How can a small helical protein grip a surface that is oily in one part and charged in the next? That was the problem posed by the EXLDI protein from the Terrabacteria group, where a patch rich in tryptophan adjoined strands bearing arginine and lysine.

Target sequence: MATKNIYVAEADLHLFDDAAKYAGSVSAAVIQALQDFLSIQRNKSEGYDKIELNLYEKGVRRKVMFYGMKITRVERPADGGIRIDTIYKTAKGQFAVATKVRKELPNWAQGNPHVWENPQSWSYDFWNLGDRVLNVYPDIESLKEKDAYLAECCESSLSEKPYEFLDI

Starting binder, 85 residues: SKLTYKEIPEKIIKQAEKIINEIIDIIKGGKKVDKEKLEIAKKILRHVDEILDNPDILDVDDDLLKRFRKVKKILENLLKEAKKQ

This is the structural model for those sequences.
């Protein structure tokens, strides 16, 4: 058992009593705060970054934030466009799947490249983004039960090397 | 050749940089920026916002995202300055 001394500015002294109300003691509050801080620093050193996502579902827009690492991005055909699933491994070991259907490029955007040199002609309908949802799965098995293909893509990406040497 | 979704962010940021330089030159020349050019800048800024809100949709890498964030700040500041004139 040991005592630690810290300097505390007068304006900050209330933090100790206030935090102790939630943790049961000053010592418990301080230890919990240090553990939380160290957990965040360890996540950053392990390559987990702050992920911010704008979600839109049935007219409700939400901005969410978590610590995670992008595992893979999967494109699949969908009615009216391309389904895009972006999968993150969260710092707590879960799988966060952000899903969006991106509409096909309109003919004006695919054709003459000079169209992009005339911003006056750009259509906002190009960005008709539809719903974007986030589903969180506690483990890879839960994801596999919902979407076996996505789980396979995740397992493949997590085990994949950045390159393969070919002796040719 | 056919343009892909991958190439669209590069096209947009080039236009954003172009309109920024045009507006800067007008303001430094002591002239008022015309309404048509301001509307183009606002339109471009709106597309920049869509990219920044959906980087995974267009597979925009981190370096390009940094360029978009810088361009957004510059465009917003220029539009504010143009209103004062």
């Amino acid at each position: 058992m040991a005592t630690k001394n810290i300097y505390v500015a007068e304006a900050d002294l209330h933090l100790f009593d206030d935090a102790a109300k939630y943790a049961g003691s000053v010592s418990a509050a301080v230890i919990q705060a240090l553990q939380d801080f160290l957990s965040i620093q360890r996540n950053k050193s392990e390559g987990y970054d702050k992920i911010e996502l704008n979600l839109y579902e049935k007219g409700v827009r939400r901005k969410v934030m978590f610590y995670g690492m992008k595992i893979t991005r999967v494109e699949r055909p969908a009615d009216g466009g391309i389904r895009i699933d972006t999968i993150y491994k969260t710092a707590k070991g879960q799988f966060a799947v952000a899903t969006k259907v991106r509409k096909e490029l309109p003919n004006w955007a695919q054709g003459n490249p000079h169209v992009w040199e005339n911003p006056q002609s750009w259509s906002y309908d190009f960005w008709n983004l539809g719903d974007r949802v986030l589903n969180v799965y506690p483990d890879i098995e839960s994801l596999k039960e919902k979407d076996a293909y996505l789980a396979e893509c995740c397992e493949s990406s997590l085990s994949e090397k950045p390159y393969e040497f070919l002796d040719i | 050749s056919k343009l892909t979704y991958k190439e669209i962010p590069e096209k947009i940021i080039k236009q954003a940089e172009k309109i920024i330089n045009e507006i800067i030159d007008i303001i430094k020349g002591g002239k008022k920026v015309d309404k048509e050019k301001l509307e183009i800048a606002k339109k471009i800024l709106r597309h920049v916002d869509e990219i920044l809100d959906n980087p995974d949709i267009l597979d925009v890498d981190d370096d390009l995202l940094k360029r978009f964030r810088k361009v957004k700040k510059i465009l917003e500041n220029l539009l504010k300055e143009a209103k004062k004139q």

All structures and effects here came from prediction, not measurement, and real binding may differ. Throughout, substituted residues belong to the binder, and their contact partners to the target.

## Variant 1

Predicted binding for Lys11Ala/Asp56Ser was weaker than for the starting design. Lys11 had rested on Trp116, while Asp56 had formed a salt bridge with Arg132 and hydrogen bonds with Arg73 and Thr86. Shorter side chains may have forfeited these contacts, but no reliable pose emerged.

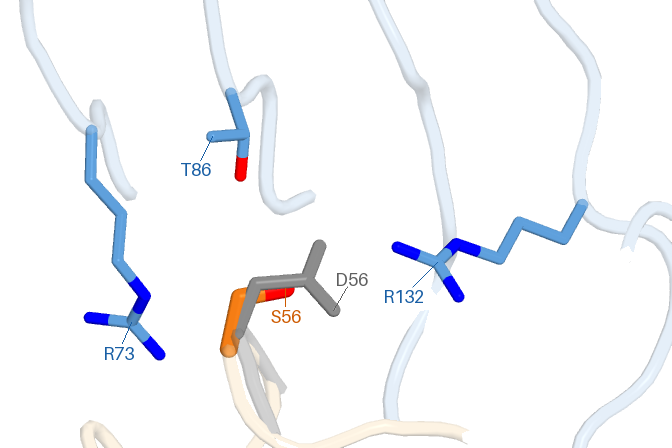
Asp56Ser overlaid on the earlier pose near Arg73, Thr86 and Arg132, with the old side chain gray, the new one orange and target residues blue. Here and below, any dashes link polar atoms that lie close in one sampled model; a bond that most other predictions lack is treated as absent in the text.

## Variant 2

For Gln15Glu/Glu36Lys, the predicted verdict was much worse binding. Gln15, in the first helix, had touched Glu117, Pro119 and Trp122; Glu36, in the second, had hydrogen-bonded to Gln120. A new acid beside Glu117 might have been repelled, though the pose was too uncertain to tell.

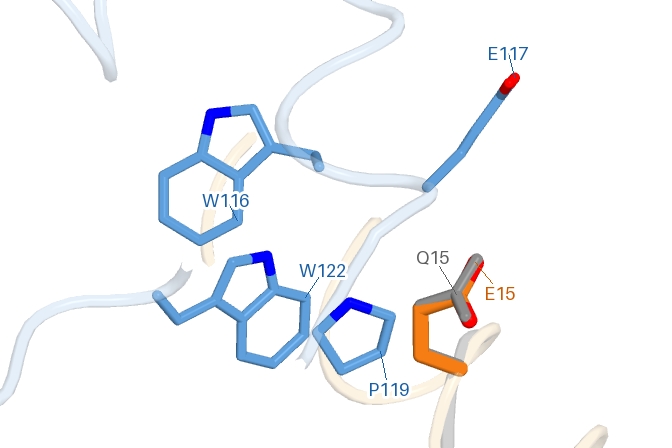
Gln15Glu overlaid on the earlier pose near Glu117, Pro119 and Trp122.

## Variant 3

Gln15Phe/Ile44Leu brought a large loss in predicted affinity. Both original residues had lain against Pro119 and Trp122. Added bulk and altered branching perhaps spoiled that fit, but the complex could not be modelled dependably.

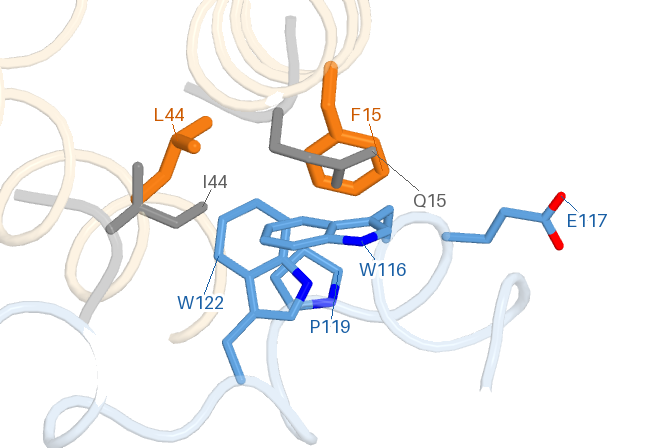
Gln15Phe/Ile44Leu near Pro119 and Trp122.

## Variant 4

Lys11Ser/Gln15His was predicted to make a far poorer binder. Serine lacked the long carbon chain that lysine had laid on Trp116, and histidine put a rigid ring in place of flexible glutamine. Without a trustworthy pose, these remained possible explanations.

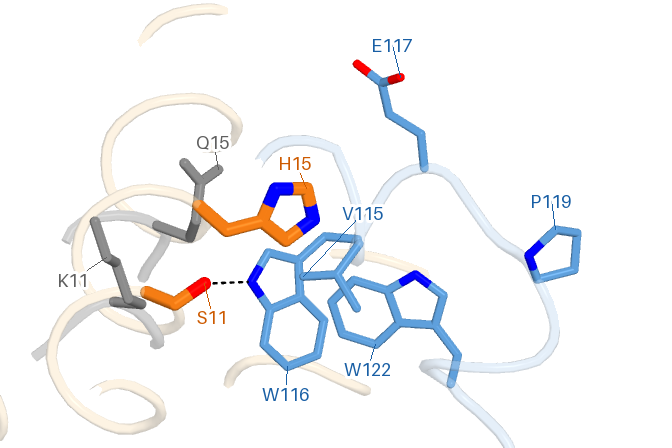
Lys11Ser/Gln15His near Trp116, Glu117 and Trp122.

## Variant 5

Thr4Val/Glu36Asp/Asp56Glu/Asp59Arg was expected to bind much worse. Thr4 had only grazed Leu105. The other substitutions changed the reach of two hydrogen-bonding acids and set a positive charge beside Arg73, potentially a repulsive pairing. No credible pose was found, and the starting sequence remained the working design.

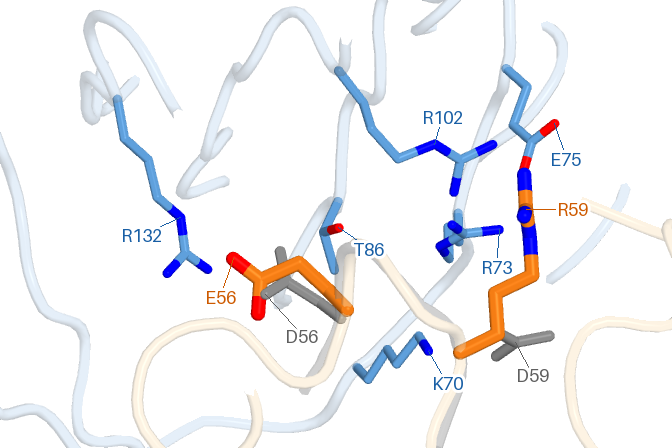
Asp56Glu/Asp59Arg overlaid on the earlier pose near Arg73, Thr86 and Arg132.

## Variant 6

Predicted binding for Lys11Ile/Arg46Lys/Asp56Glu/Ile57Phe was about level with the working design. Ile11 added a contact with Trp122, Lys46 stayed on Tyr124, and Phe57 reached Phe126, Trp127 and Leu129. However, Glu56 lost the aspartate's polar links, and the binder's Ile8 and Ile12 left Trp116. Gains and losses may have cancelled, and nothing was carried forward.

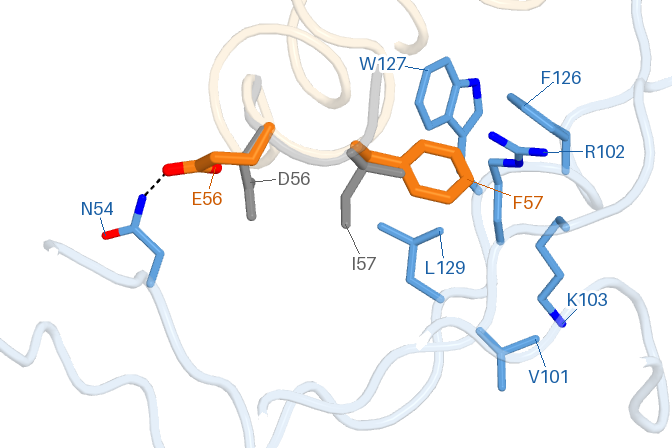
Asp56Glu/Ile57Phe near Arg102, Phe126 and Trp127, with the old binder overlaid on the new pose.

## Variant 7

For His47Phe/Asp53Phe/Pro55Ala/Lys80Glu, the predicted verdict was greatly improved binding. In the second helix, Phe47 gave up histidine's hydrogen bond to Trp127 but added Trp116 to its contacts with Trp122, Tyr124 and Trp127. A nonpolar ring plausibly suited that aromatic cluster. Phe53 lay against the target's Asn54 and Arg61, while positions 55 and 80 made no lasting contact. No substitution could be credited alone, and all four entered the working design.

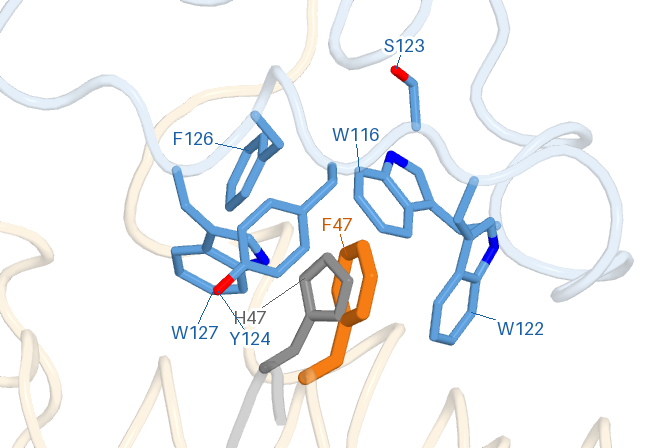
His47Phe among Trp116, Trp122, Tyr124 and Trp127.

## Variant 8

Ile44Leu/Phe47Tyr/Glu50Lys/Ile51Phe brought a steep fall in predicted affinity. Leu44 lost Pro119, Tyr47 lost Trp116 and Tyr124, and Phe51 simply stayed on Trp127. The charge reversal at 50 removed a salt bridge with Arg61. Both packing and charge pairing apparently suffered.

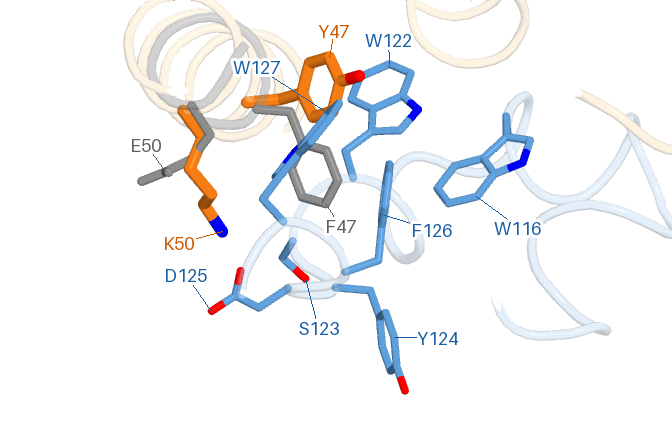
Phe47Tyr/Glu50Lys near Trp116, Trp122, Tyr124 and Trp127.

## Variant 9

Leu3Ala/Ile12Val/Ile40Phe/Asp56Ser was predicted to leave a much poorer binder. In the N-terminal loop, Leu3 had touched Pro113 and made a backbone hydrogen bond with Gln110; alanine touched Leu105 instead. Val12 lost Trp116, Ser56 lost a salt bridge with Lys100, and Phe40 found no new partner. The smaller side chains seemed to lack reach.

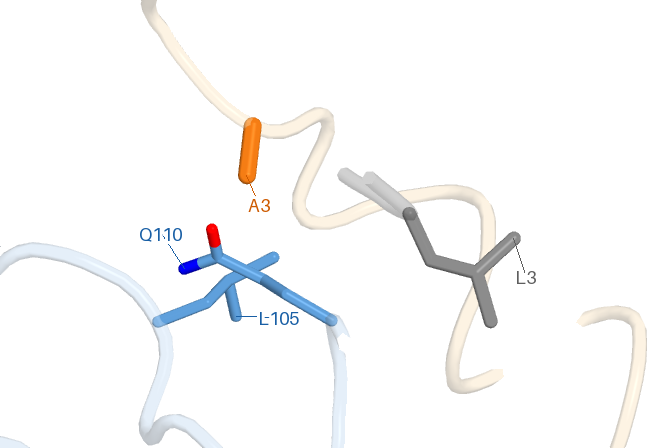
Leu3Ala near Leu105 and Gln110, with the old binder overlaid on the new pose.

## Variant 10

Phe53Asn/Ile57Glu was expected to bind worse. Asn53 only brushed the surface the ring had covered. Glu57 gained salt bridges with Lys100 and Arg132 but stopped packing against Arg102 and Leu129. Exposed ion pairs compete with water, and these may not have repaid the lost nonpolar contact.

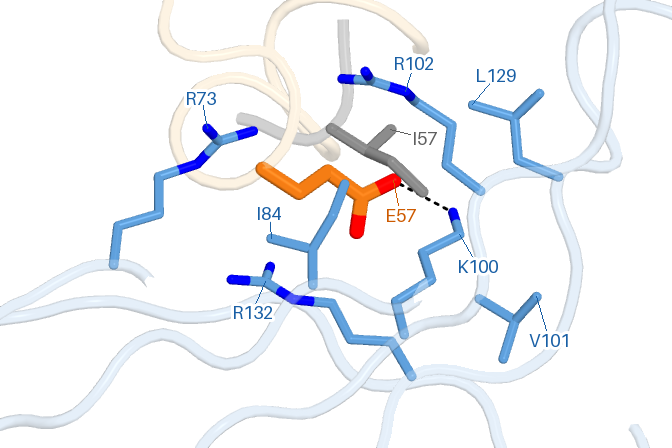
Ile57Glu near Lys100, Arg102, Leu129 and Arg132.

## Variant 11

Predicted binding for Ile57Val/Phe68Ala was stronger than for the working design. Val57 kept Leu129 and the backbone hydrogen bond to Arg102, but packed against Arg132 instead of Lys100 and Arg102. The binder's Tyr5 also gained Leu129, and its Ile12 gained Trp127. Position 68, in the third helix, made no persistent contact. Either substitution might have let the binder settle better, and both were kept.

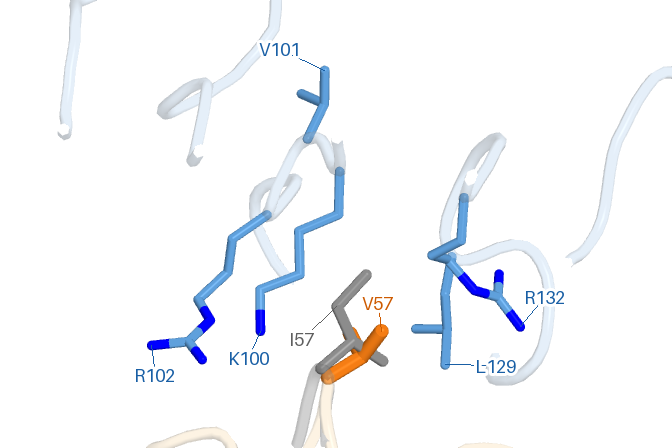
Ile57Val near Arg102, Leu129 and Arg132.

## Variant 12

For Leu3Val/Gln15Trp/Ile44Phe/Ile51Met, the predicted verdict was far weaker binding. Trp15 gained Pro119 and a hydrogen bond to the backbone of Trp116, while Phe44 and Met51 kept the old partners. But Val3 lost Gln110 and Pro113, and the binder's Ile12 lost Trp116, which perhaps outweighed the gains.

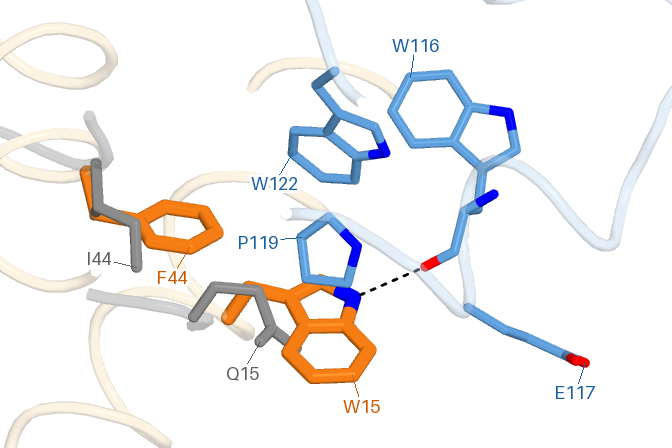
Gln15Trp/Ile44Phe near Trp116, Pro119 and Trp122.

## Variant 13

Ser1Lys/Lys43Ile/Arg46Glu/Asn54Ser brought a large drop in predicted affinity. Lys43 had hydrogen-bonded to the backbone of Pro119, Gln120 and Trp122, which isoleucine's side chain could not do. Glu46 and Ser54 kept their hydrogen bonds but lost packing on Tyr124 and Leu129, respectively, and position 1 lost a faint contact. The missing lysine was a plausible, unproven cause.

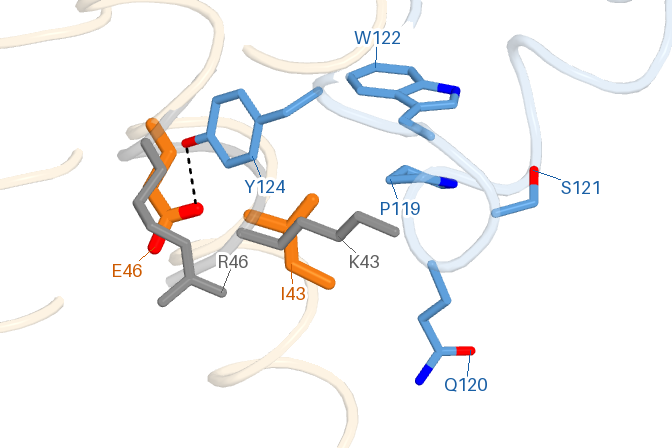
Lys43Ile/Arg46Glu near Pro119, Gln120, Trp122 and Tyr124.

## Variant 14

Phe47Leu/Leu52Phe was predicted to give a far poorer binder. Position 52 only skimmed the target's Asn54, before and after. Leu47 kept the other aromatic partners but lost Trp116, as did the binder's Ile12. Being hydrophobic was seemingly not enough to span the cluster.

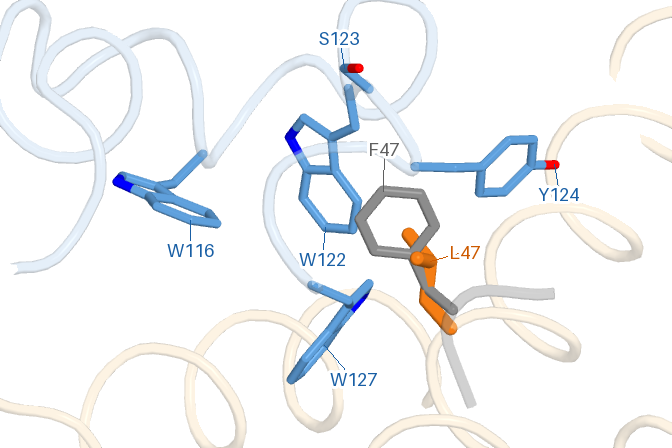
Phe47Leu among Trp116, Trp122, Tyr124 and Trp127.

## Variant 15

Lys2Val/Phe53Thr was expected to bind much worse. Val2 lost Gln110, as did the binder's neighbouring Leu3. Thr53 hydrogen-bonded to the target's Asn54 and Arg132 but left Arg61, whose flat side chain could suit a ring. Weakening both ends of the interface may have been costly.

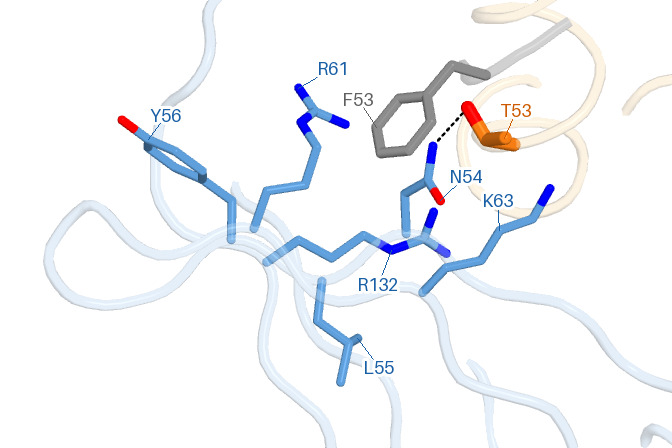
Phe53Thr near the target's Asn54, Arg61 and Arg132.

## Variant 16

Predicted binding for Ile8Phe/Gln15Tyr/Leu52His/Phe53Ser fell far below that of the working design. Phe8 traded Leu105, Ala109 and Trp116 for other aromatic partners, and Tyr15 gained Pro119 and a hydrogen bond to the backbone of Glu117. Meanwhile, His52 made no stable contact, Ser53 lost Arg61, and the binder's Leu3 left Gln110 and Pro113. The larger rings may have displaced the first helix.

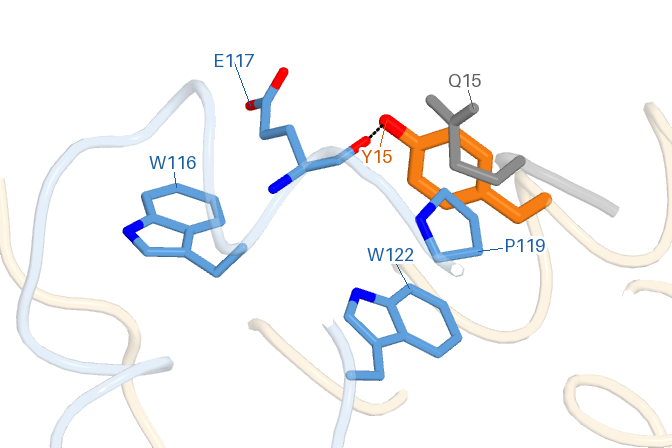
Gln15Tyr near Glu117, Pro119 and Trp122.

## Variant 17

For Ile8Met/Lys11Gly/Phe47Leu/Asn54Asp, the predicted verdict was much worse binding. Ile8, Lys11 and Phe47 had all touched Trp116, and the binder's Asn54 had contacted Leu129 and Arg132. Glycine can also destabilize a helix, but with no reliable pose, the cause stayed open.

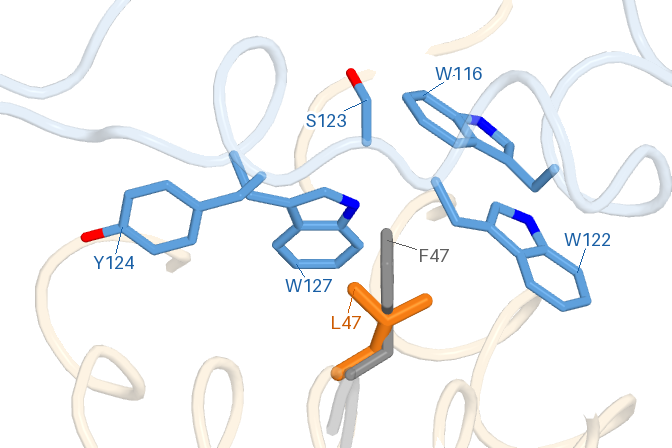
Phe47Leu near Trp116, Trp122, Tyr124 and Trp127.

## What the predictions favored

The best design was variant 11, carrying His47Phe/Asp53Phe/Pro55Ala/Ile57Val/Phe68Ala/Lys80Glu. Its interface was confidently modelled, and its predicted binding far exceeded that of the start.

Final sequence: SKLTYKEIPEKIIKQAEKIINEIIDIIKGGKKVDKEKLEIAKKILRFVDEILFNADVLDVDDDLLKRARKVKKILENLLEEAKKQ

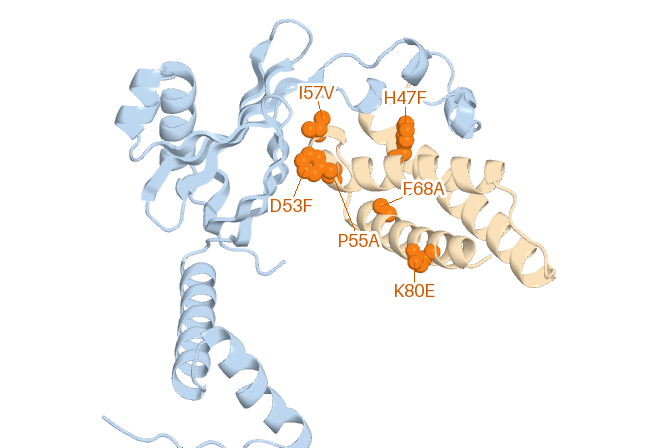
The final complex, with the target pale blue, the binder pale orange and side chains that differ from the start as orange spheres.

Because substitutions came in groups, the lessons for individual positions were inferences. The predictions favored covering the target's aromatic patch with phenylalanine at binder position 47, surrounded by isoleucines at 8, 12, 44 and 51. At the edges, they favored the binder's Leu3 against Gln110 and Pro113, a ring at 53 against Arg61, and a compact nonpolar residue at 57 against Leu129.

The favored polar residues had definite partners: the binder's Lys43 with the target backbone around Gln120, its Glu50 with Arg61, and its Asp56 with Lys100. The predictions argued against replacing Gln15, putting leucine or tyrosine at 47, placing small polar residues at 53, or trading nonpolar packing for extra salt bridges.